The target was a DUF6922 domain-containing protein from Bacteroidota, possibly a single domain of it: MFWDQRYNEMDWVSGYRSIIARVIERGNADDWQEMLRFYGQSKIINALLHEIKYLPDFAIEDACNYFNLRKEDLLCYTRKQSRREHWI

The starting binder was a 120-residue nanobody: QVQLQESGGGLVQAGGSLRLSCAASGSTFLISHMGWYRQAPGKEREQVAGIFPDGRTNYADSVKGRFTISRDNDTVYLQMNSLKPEDTAVYYCAAKSFIPGGGGRTYDYWGQGTQVTVSS

Predicted starting complex, target first:
């Protein structure tokens, strides 16, 4: 089940980081297909590498598997490793 | 659930060309990675070429410069040029799919294979 809080088309354009993260975390296959159609793979991959600051571990694995990315290259993964080092 | 349909195999003389195609169809799963593998009699199956959703490709060293993989949505192609007798094998289309939320789990799907025979 996809949890969707769309307000209008401008939210989809300006809020793309949040929408992409939510689809990867909570979306089903249809939600993924719509995300891919609307944003395109290049924009999604760029957001994963450089802009999305948090994903849970399973969603990182899903995104890396689908897009053939290394998790070490994702901003959200790098932020988790730096945070863990600061905790100790 | 995902069905792979291969075509384009056959008999060709050394130095010739063939183009394989493979169309993926079926269920609600996403197709992420597609590729071609081959197996000659008495040998292990080996990857020939792969292509990812972003268009990145990889090739076995034995085919670099001669083979080209390409993808149009859920159809993958293998253009085989400058064919050699050692390219003789059954060529298998392969696809990976996953269910979102699976934590990196994938399911592998294989075609039934198409024979490529390169005569000297």
């Amino acid at each position: 089940m996809f949890w969707d809080q769309r307000y209008n088309e401008m939210d989809w354009v300006s809020g793309y980081r949040s929408i992409i993260a939510r689809v990867i975390e909570r979306g089903n296959a249809d939600d993924w297909q719509e995300m891919l159609r609307f944003y395109g793979q290049s924009k999604i991959i760029n957001a994963l590498l450089h802009e999305i600051k948090y994903l849970p571990d399973f969603a990182i694995e899903d995104a890396c598997n689908y897009f053939n990315l290394r998790k070490e290259d994702l901003l959200c993964y790098t932020r988790k490793q730096s945070r863990r080092e600061h905790w100790i | 659930q995902v069905q792979l349909q291969e075509s384009g195999g056959g008999l060709v003389q050394a130095g010739g060309s063939l183009r394989l195609s493979c169309a993926a169809s079926g269920s609600t799963f996403l197709i992420s990675h597609m590729g071609w593998y081959r197996q000659a009699p008495g040998k292990e199956r080996e990857q020939v070429a792969g292509i990812f959703p972003d268009g990145r490709t990889n090739y076995a060293d034995s085919v670099k410069g001669r083979f080209t993989i390409s993808r149009d949505n859920d159809t993958v192609y293998l253009q085989m040029n400058s064919l050699k007798p050692e390219d003789t094998a059954v060529y298998y289309c392969a696809a990976k799919s996953f269910i979102p939320g699976g934590g990196g789990r994938t399911y592998d799907y294989w075609g039934q294979g198409t024979q490529v025979t390169v005569s000297s």

The site was mostly helical. It comprised the target's Glu25 to Asp30, Trp32, Gln33, Leu36, Gln41, Ile45, Phe58, Asp62 and Asn65 to Asn68. Residues are numbered sequentially along each chain, not by an antibody scheme. All structures and binding outcomes were computed, and none was measured. Each step altered the template, the best design up to that point.

## Step 1: L30N and G104N

Asparagine replaced the binder's Leu30 in CDR1 and Gly104 in CDR3. Neither had known contacts, because the starting design could not be placed reliably on the target. The binder bearing both changes underperformed the template in the prediction. It could not be placed either, leaving the loss unexplained.

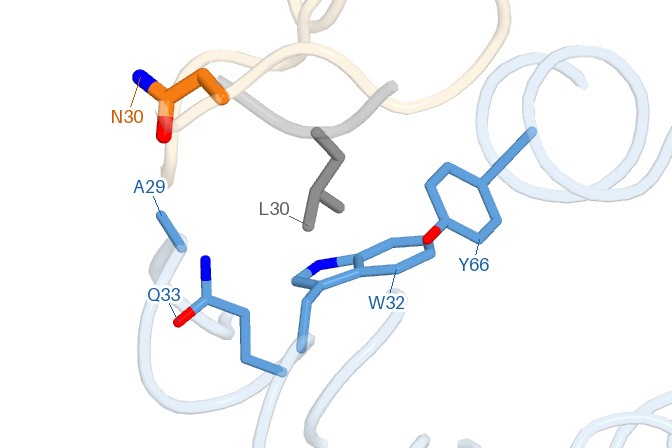
L30N near the target's Ala29, Trp32, Gln33 and Tyr66, with the old side chain gray, the new one orange and target residues blue. These views use one predicted model apiece and draw its polar contacts as dashes; some don't hold up in repeat predictions, and the text doesn't count them.

## Step 2: D54N and G101K

Again from the unplaced start, the binder's Asp54 in CDR2 became asparagine and Gly101 in CDR3 became lysine. The predicted result was a gain, and the pair entered the template.

A defined pose emerged. Asn54 hydrogen-bonded to the backbone of the target's Phe67 and, through its own backbone, to Gln41. Lys101 bonded to the target's Arg26 backbone, lay against Phe58 and made a backbone hydrogen bond to Asp62. The added positive charge may have suited a site containing several acidic residues, but neither change could be credited alone.

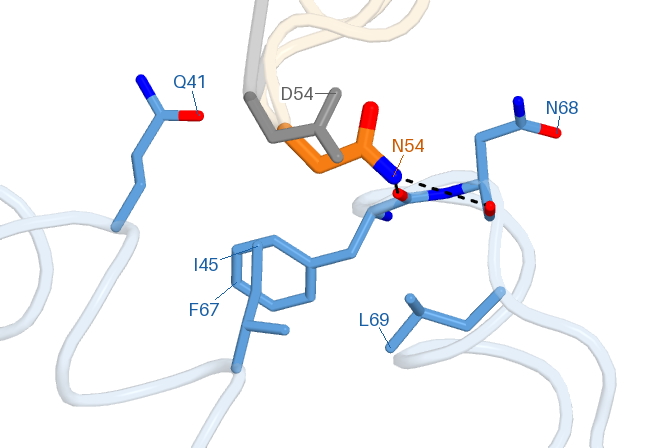
D54N near the target's Gln41, Ile45, Phe67 and Asn68.

## Step 3: F52L

The binder's Phe52 in CDR2, which rested against the target's Asn68, became leucine. The change appeared to hurt predicted binding badly, and the pose became uncertain. A flat ring may have covered the asparagine's amide better than a branched side chain could.

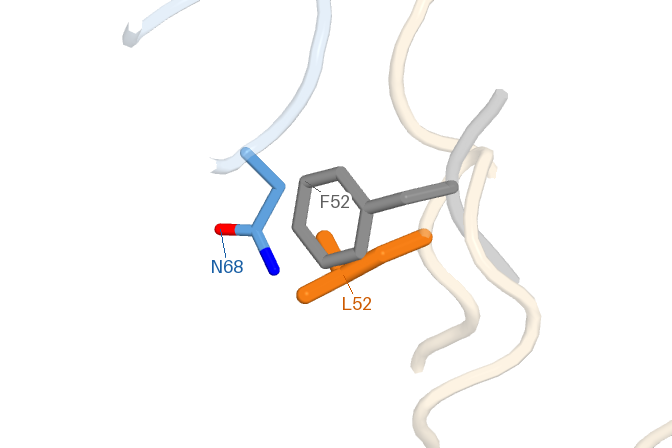
F52L beside the target's Asn68.

## Step 4: P53D

The binder's Pro53 in CDR2 touched the target's Tyr66 and made a backbone hydrogen bond to Gln41. With P53D, the modelled hold on the target loosened sharply, and no reliable pose remained. Burying a carboxylate beside an aromatic surface was probably costly, since it would shed water without gaining a charged partner.

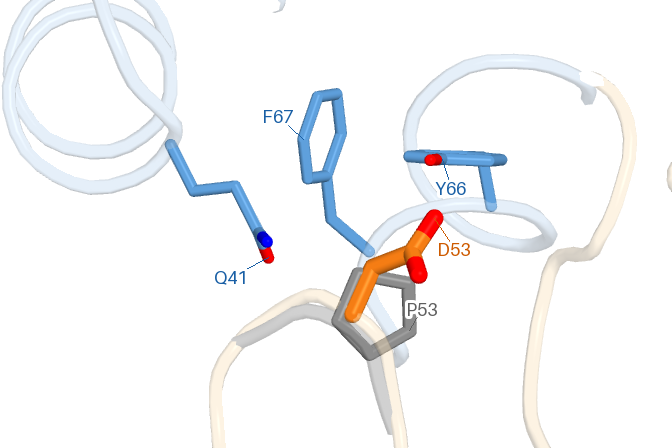
P53D, laid onto the earlier design's pose, near the target's Gln41, Tyr66 and Phe67.

## Step 5: L30M

The binder's Leu30, now seated against the target's Ala29, Trp32 and Tyr66, became methionine. The model suggested that this hindered recognition, and the variant could not be docked with confidence. Methionine is also hydrophobic, so the patch may have depended on leucine's particular shape.

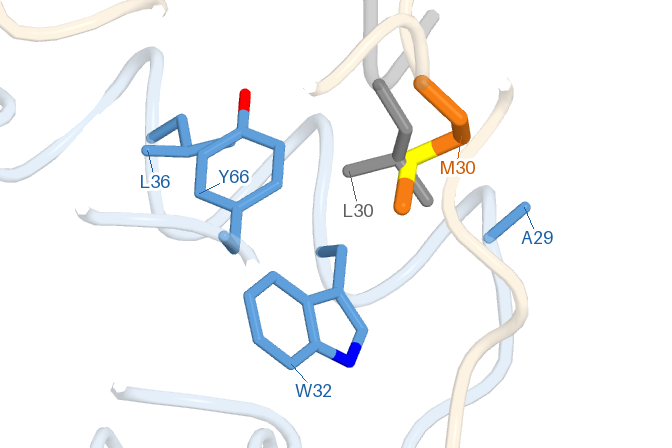
L30M among the target's Ala29, Trp32, Leu36 and Tyr66.

## Step 6: S32T

The binder's Ser32 in CDR1 lay against the target's Tyr66, and S32T added a methyl group to it. The variant was expected to bind more weakly than the template. Its placement was uncertain, although crowding against the tyrosine ring was one possible cause.

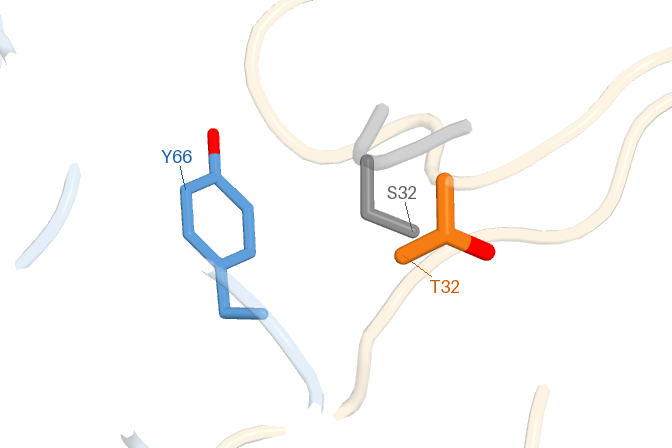
S32T beside the target's Tyr66.

## Step 7: S32A and N54Q

S32A removed the binder's hydroxyl beside the target's Tyr66. N54Q lengthened the residue that hydrogen-bonded to the target's Gln41 and Phe67 backbone. The binder bearing both fell far short of the template in the prediction and lacked a settled pose. Either the missing hydroxyl or the displaced amide could have been responsible.

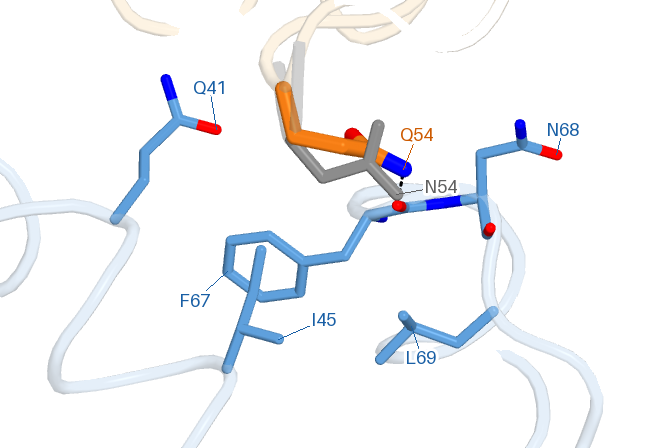
N54Q near the target's Gln41, Ile45, Phe67 and Asn68.

## Step 8: N54Y

Tyrosine replaced the binder's Asn54, the hydrogen-bonding partner of the target's Gln41 and Phe67. The computed outcome was a loss.

Tyr54 packed against the target's Gln41, Ile45 and Phe67, and the binder's Gly102, Gly103 and Gly104 gained backbone hydrogen bonds to the target's Asp62. These additions apparently did not make up for the bonds lost at position 54.

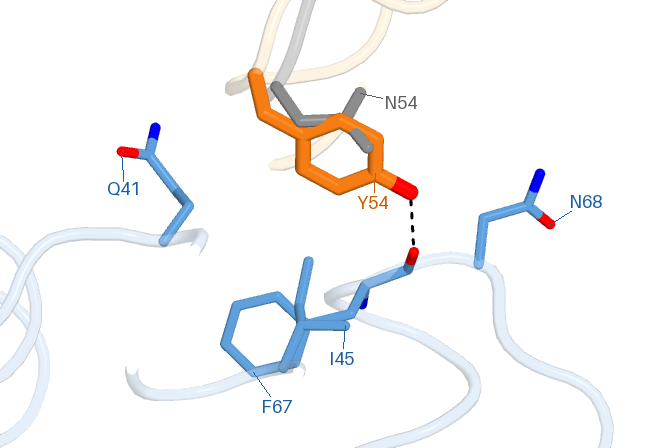
N54Y near the target's Gln41, Ile45, Phe67 and Asn68, with the old binder laid onto the new pose.

## Step 9: P53V

Valine replaced the binder's Pro53, which touched the target's Tyr66 and bonded through its backbone to Gln41. The change seemed to help predicted binding and was carried forward.

Val53 preserved those contacts and also reached the target's Phe67. In CDR1, the binder's Thr28 now met the target's Ala29 and Asp30, hydrogen-bonding to the latter. A compact, branched hydrophobe probably filled the space by the aromatic pair better than proline had.

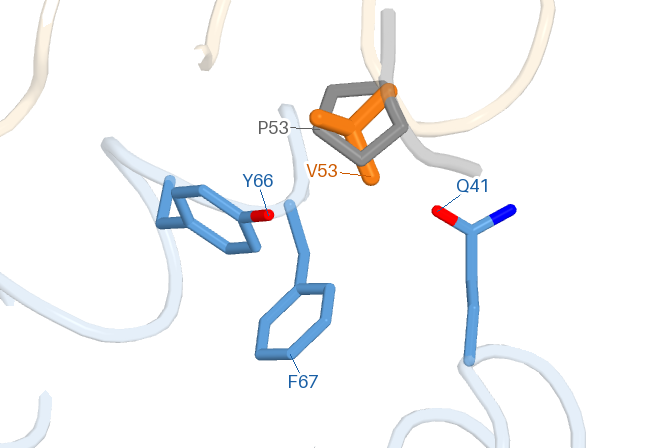
P53V near the target's Gln41, Tyr66 and Phe67.

## Step 10: V53F

The binder's Val53, packed against the target's Tyr66 and Phe67 and backbone-bonded to Gln41, became phenylalanine. The predicted grip weakened greatly, and the pose was no longer defined. A space that accepted proline and valine was probably too small for a phenyl ring.

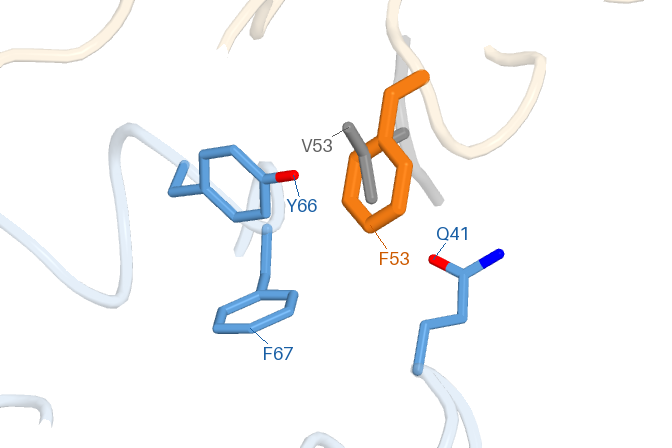
V53F near the target's Gln41, Tyr66 and Phe67.

## Step 11: S97L

The binder's Ser97 in CDR3, which had no consistent contact with the target, became leucine. The model suggested that this enhanced recognition, and the variant became the template. Leu97 made no lasting contact either, so the interface did not explain the gain. An effect on the shape of CDR3 was possible.

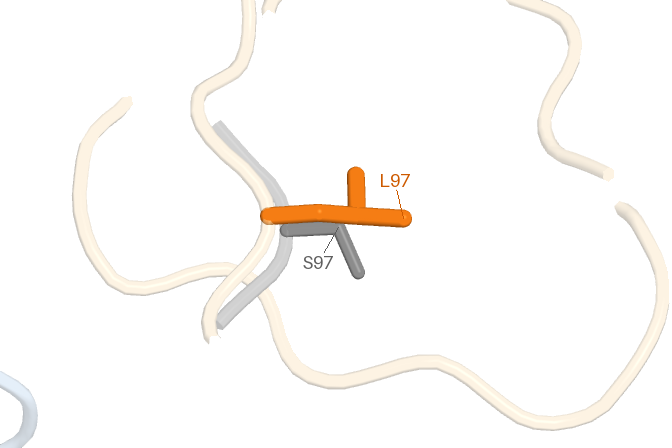
S97L, with no target residue close enough to be drawn.

## Step 12: T28S

The binder's Thr28 lay against the target's Ala29, Asp30 and Gln33 and hydrogen-bonded to Asp30. The T28S variant was expected to bind about as tightly as the template, which was retained. Ser28 kept the bond but lost the packing, suggesting that threonine's methyl group contributed little.

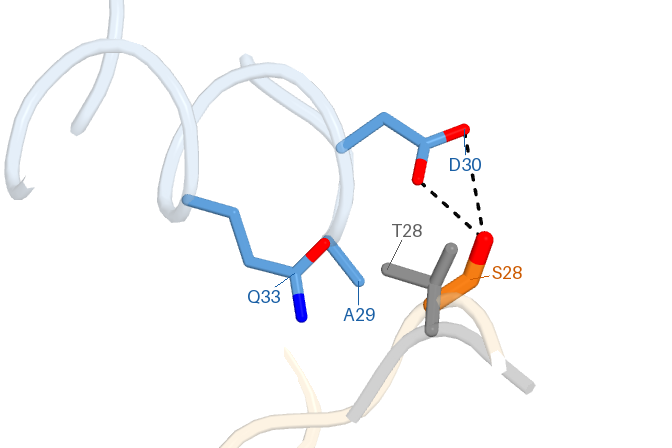
T28S near the target's Ala29, Asp30 and Gln33.

## Step 13: L30W and G102L

Tryptophan replaced the binder's Leu30 against the target's Ala29, Trp32 and Tyr66. Leucine replaced Gly102 in CDR3, which only grazed the target's Asp62. The double variant was predicted to perform much worse than the template and had no dependable pose. The indole may have been too bulky, or CDR3 may have needed glycine's flexibility; the step did not separate these possibilities.

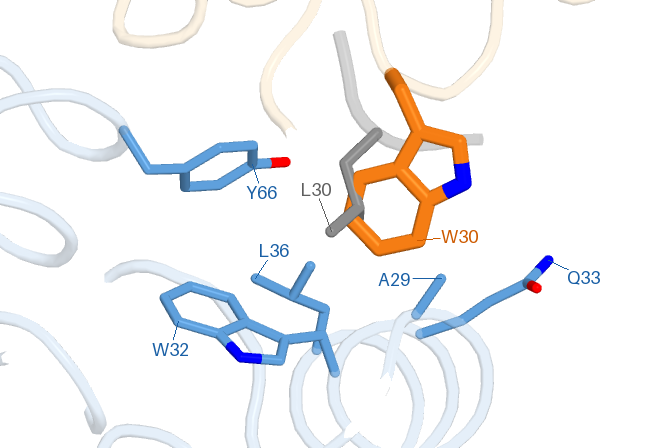
L30W among the target's Ala29, Trp32, Gln33, Leu36 and Tyr66.

## Step 14: L30I

L30I moved the branch point of the binder's side chain facing the target's Ala29, Trp32 and Tyr66. The prediction was a large loss.

Ile30 touched the same residues. Elsewhere, the binder's Gly103 gained a backbone bond to the target's Asp62, while Asn54 lost the packing it had by then acquired against the target's Asn68. These shifts did not clearly account for so large a drop. As with methionine, hydrophobicity without leucine's shape seemed insufficient.

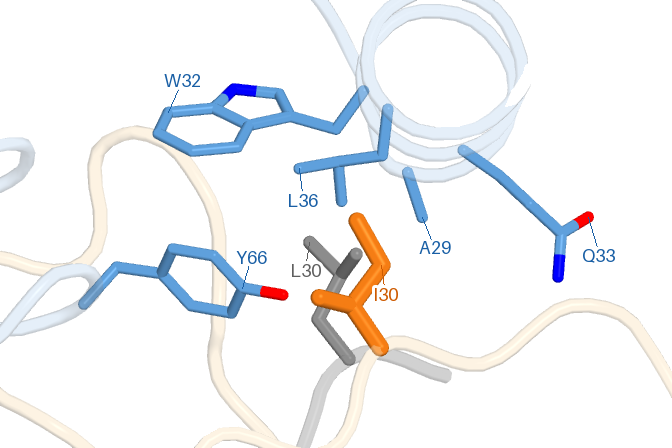
L30I among the target's Ala29, Trp32, Gln33, Leu36 and Tyr66.

## Step 15: F98I

The binder's Phe98 in CDR3, which contacted the target's Trp32, Asp62 and Tyr66, became isoleucine. The change appeared to harm predicted binding.

Ile98 still met Trp32 and Tyr66 but touched the target's Asn65 instead of Asp62. The binder's Gly102 and Gly103 gained backbone bonds to Asp62, and Asn54 traded its packing and hydrogen bond with the target's Asn68 for a backbone bond to Gln41. A ring probably suited the aromatic neighbours better, although the rearrangement in CDR2 may also have mattered.

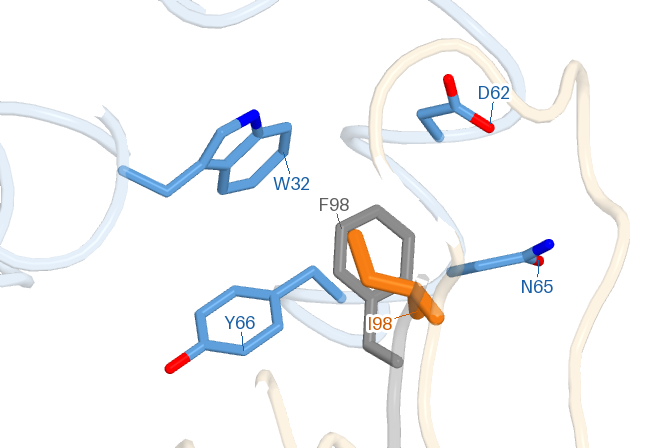
F98I among the target's Trp32, Asp62, Asn65 and Tyr66.

## Step 16: V53F

V53F was tested again, now with Leu97 present. The binder's Val53 still contacted the target's Gln41, Tyr66 and Phe67. The modelled hold again loosened sharply and no trustworthy pose was found, consistent with a size limit at this position.

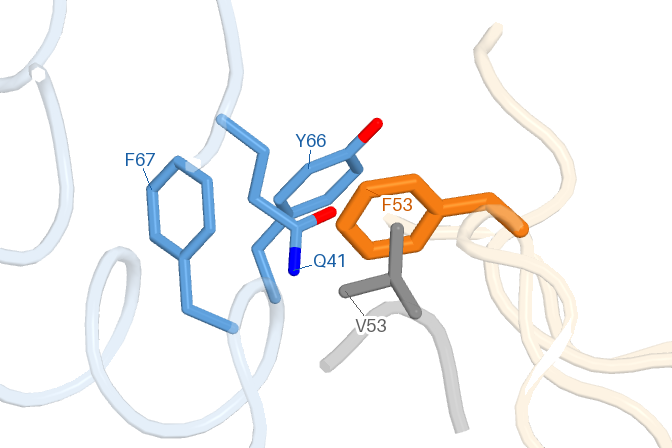
V53F in the Leu97 template, near the target's Gln41, Tyr66 and Phe67.

## Final design and site preferences

The best design came from step 11 and carried P53V, D54N, S97L and G101K. It was predicted to bind far better than the start, with a moderately confident interface.

Its sequence was: QVQLQESGGGLVQAGGSLRLSCAASGSTFLISHMGWYRQAPGKEREQVAGIFVNGRTNYADSVKGRFTISRDNDTVYLQMNSLKPEDTAVYYCAAKLFIPKGGGRTYDYWGQGTQVTVSS

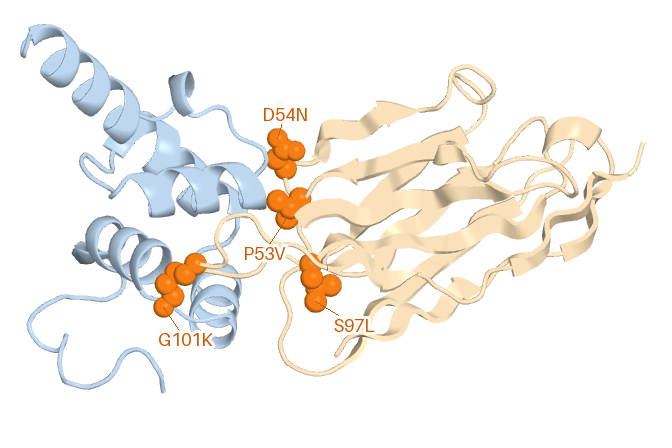
The final complex, with the target pale blue, the binder pale orange and side chains that differ from the start as orange spheres.

The predictions favored closely fitted side chains around the target's Trp32, Tyr66 and Phe67: leucine at binder position 30, serine at 32, a compact hydrophobe such as valine at 53, and phenylalanine at 98. The binder's Pro100, never varied, also packed against the target's Asn28, Ala29 and Trp32.

Around this core, they favored phenylalanine at binder position 52 and asparagine at 54, both against the target's Asn68, where Asn54 ultimately made its hydrogen bonds. Lys101, tested only together with Asn54, engaged the target's Arg26 and Asp62. Threonine or serine at binder position 28 supplied a hydroxyl to the target's Asp30, and leucine was preferred at 97 despite having no steady contact.

The predictions disfavored an acid or a large ring at binder position 53, even close substitutes at 30 and 32, aliphatic replacements at 52 and 98, and tyrosine at 54. Extra backbone bonds from the CDR3 glycines to the target's Asp62 did not offset such changes.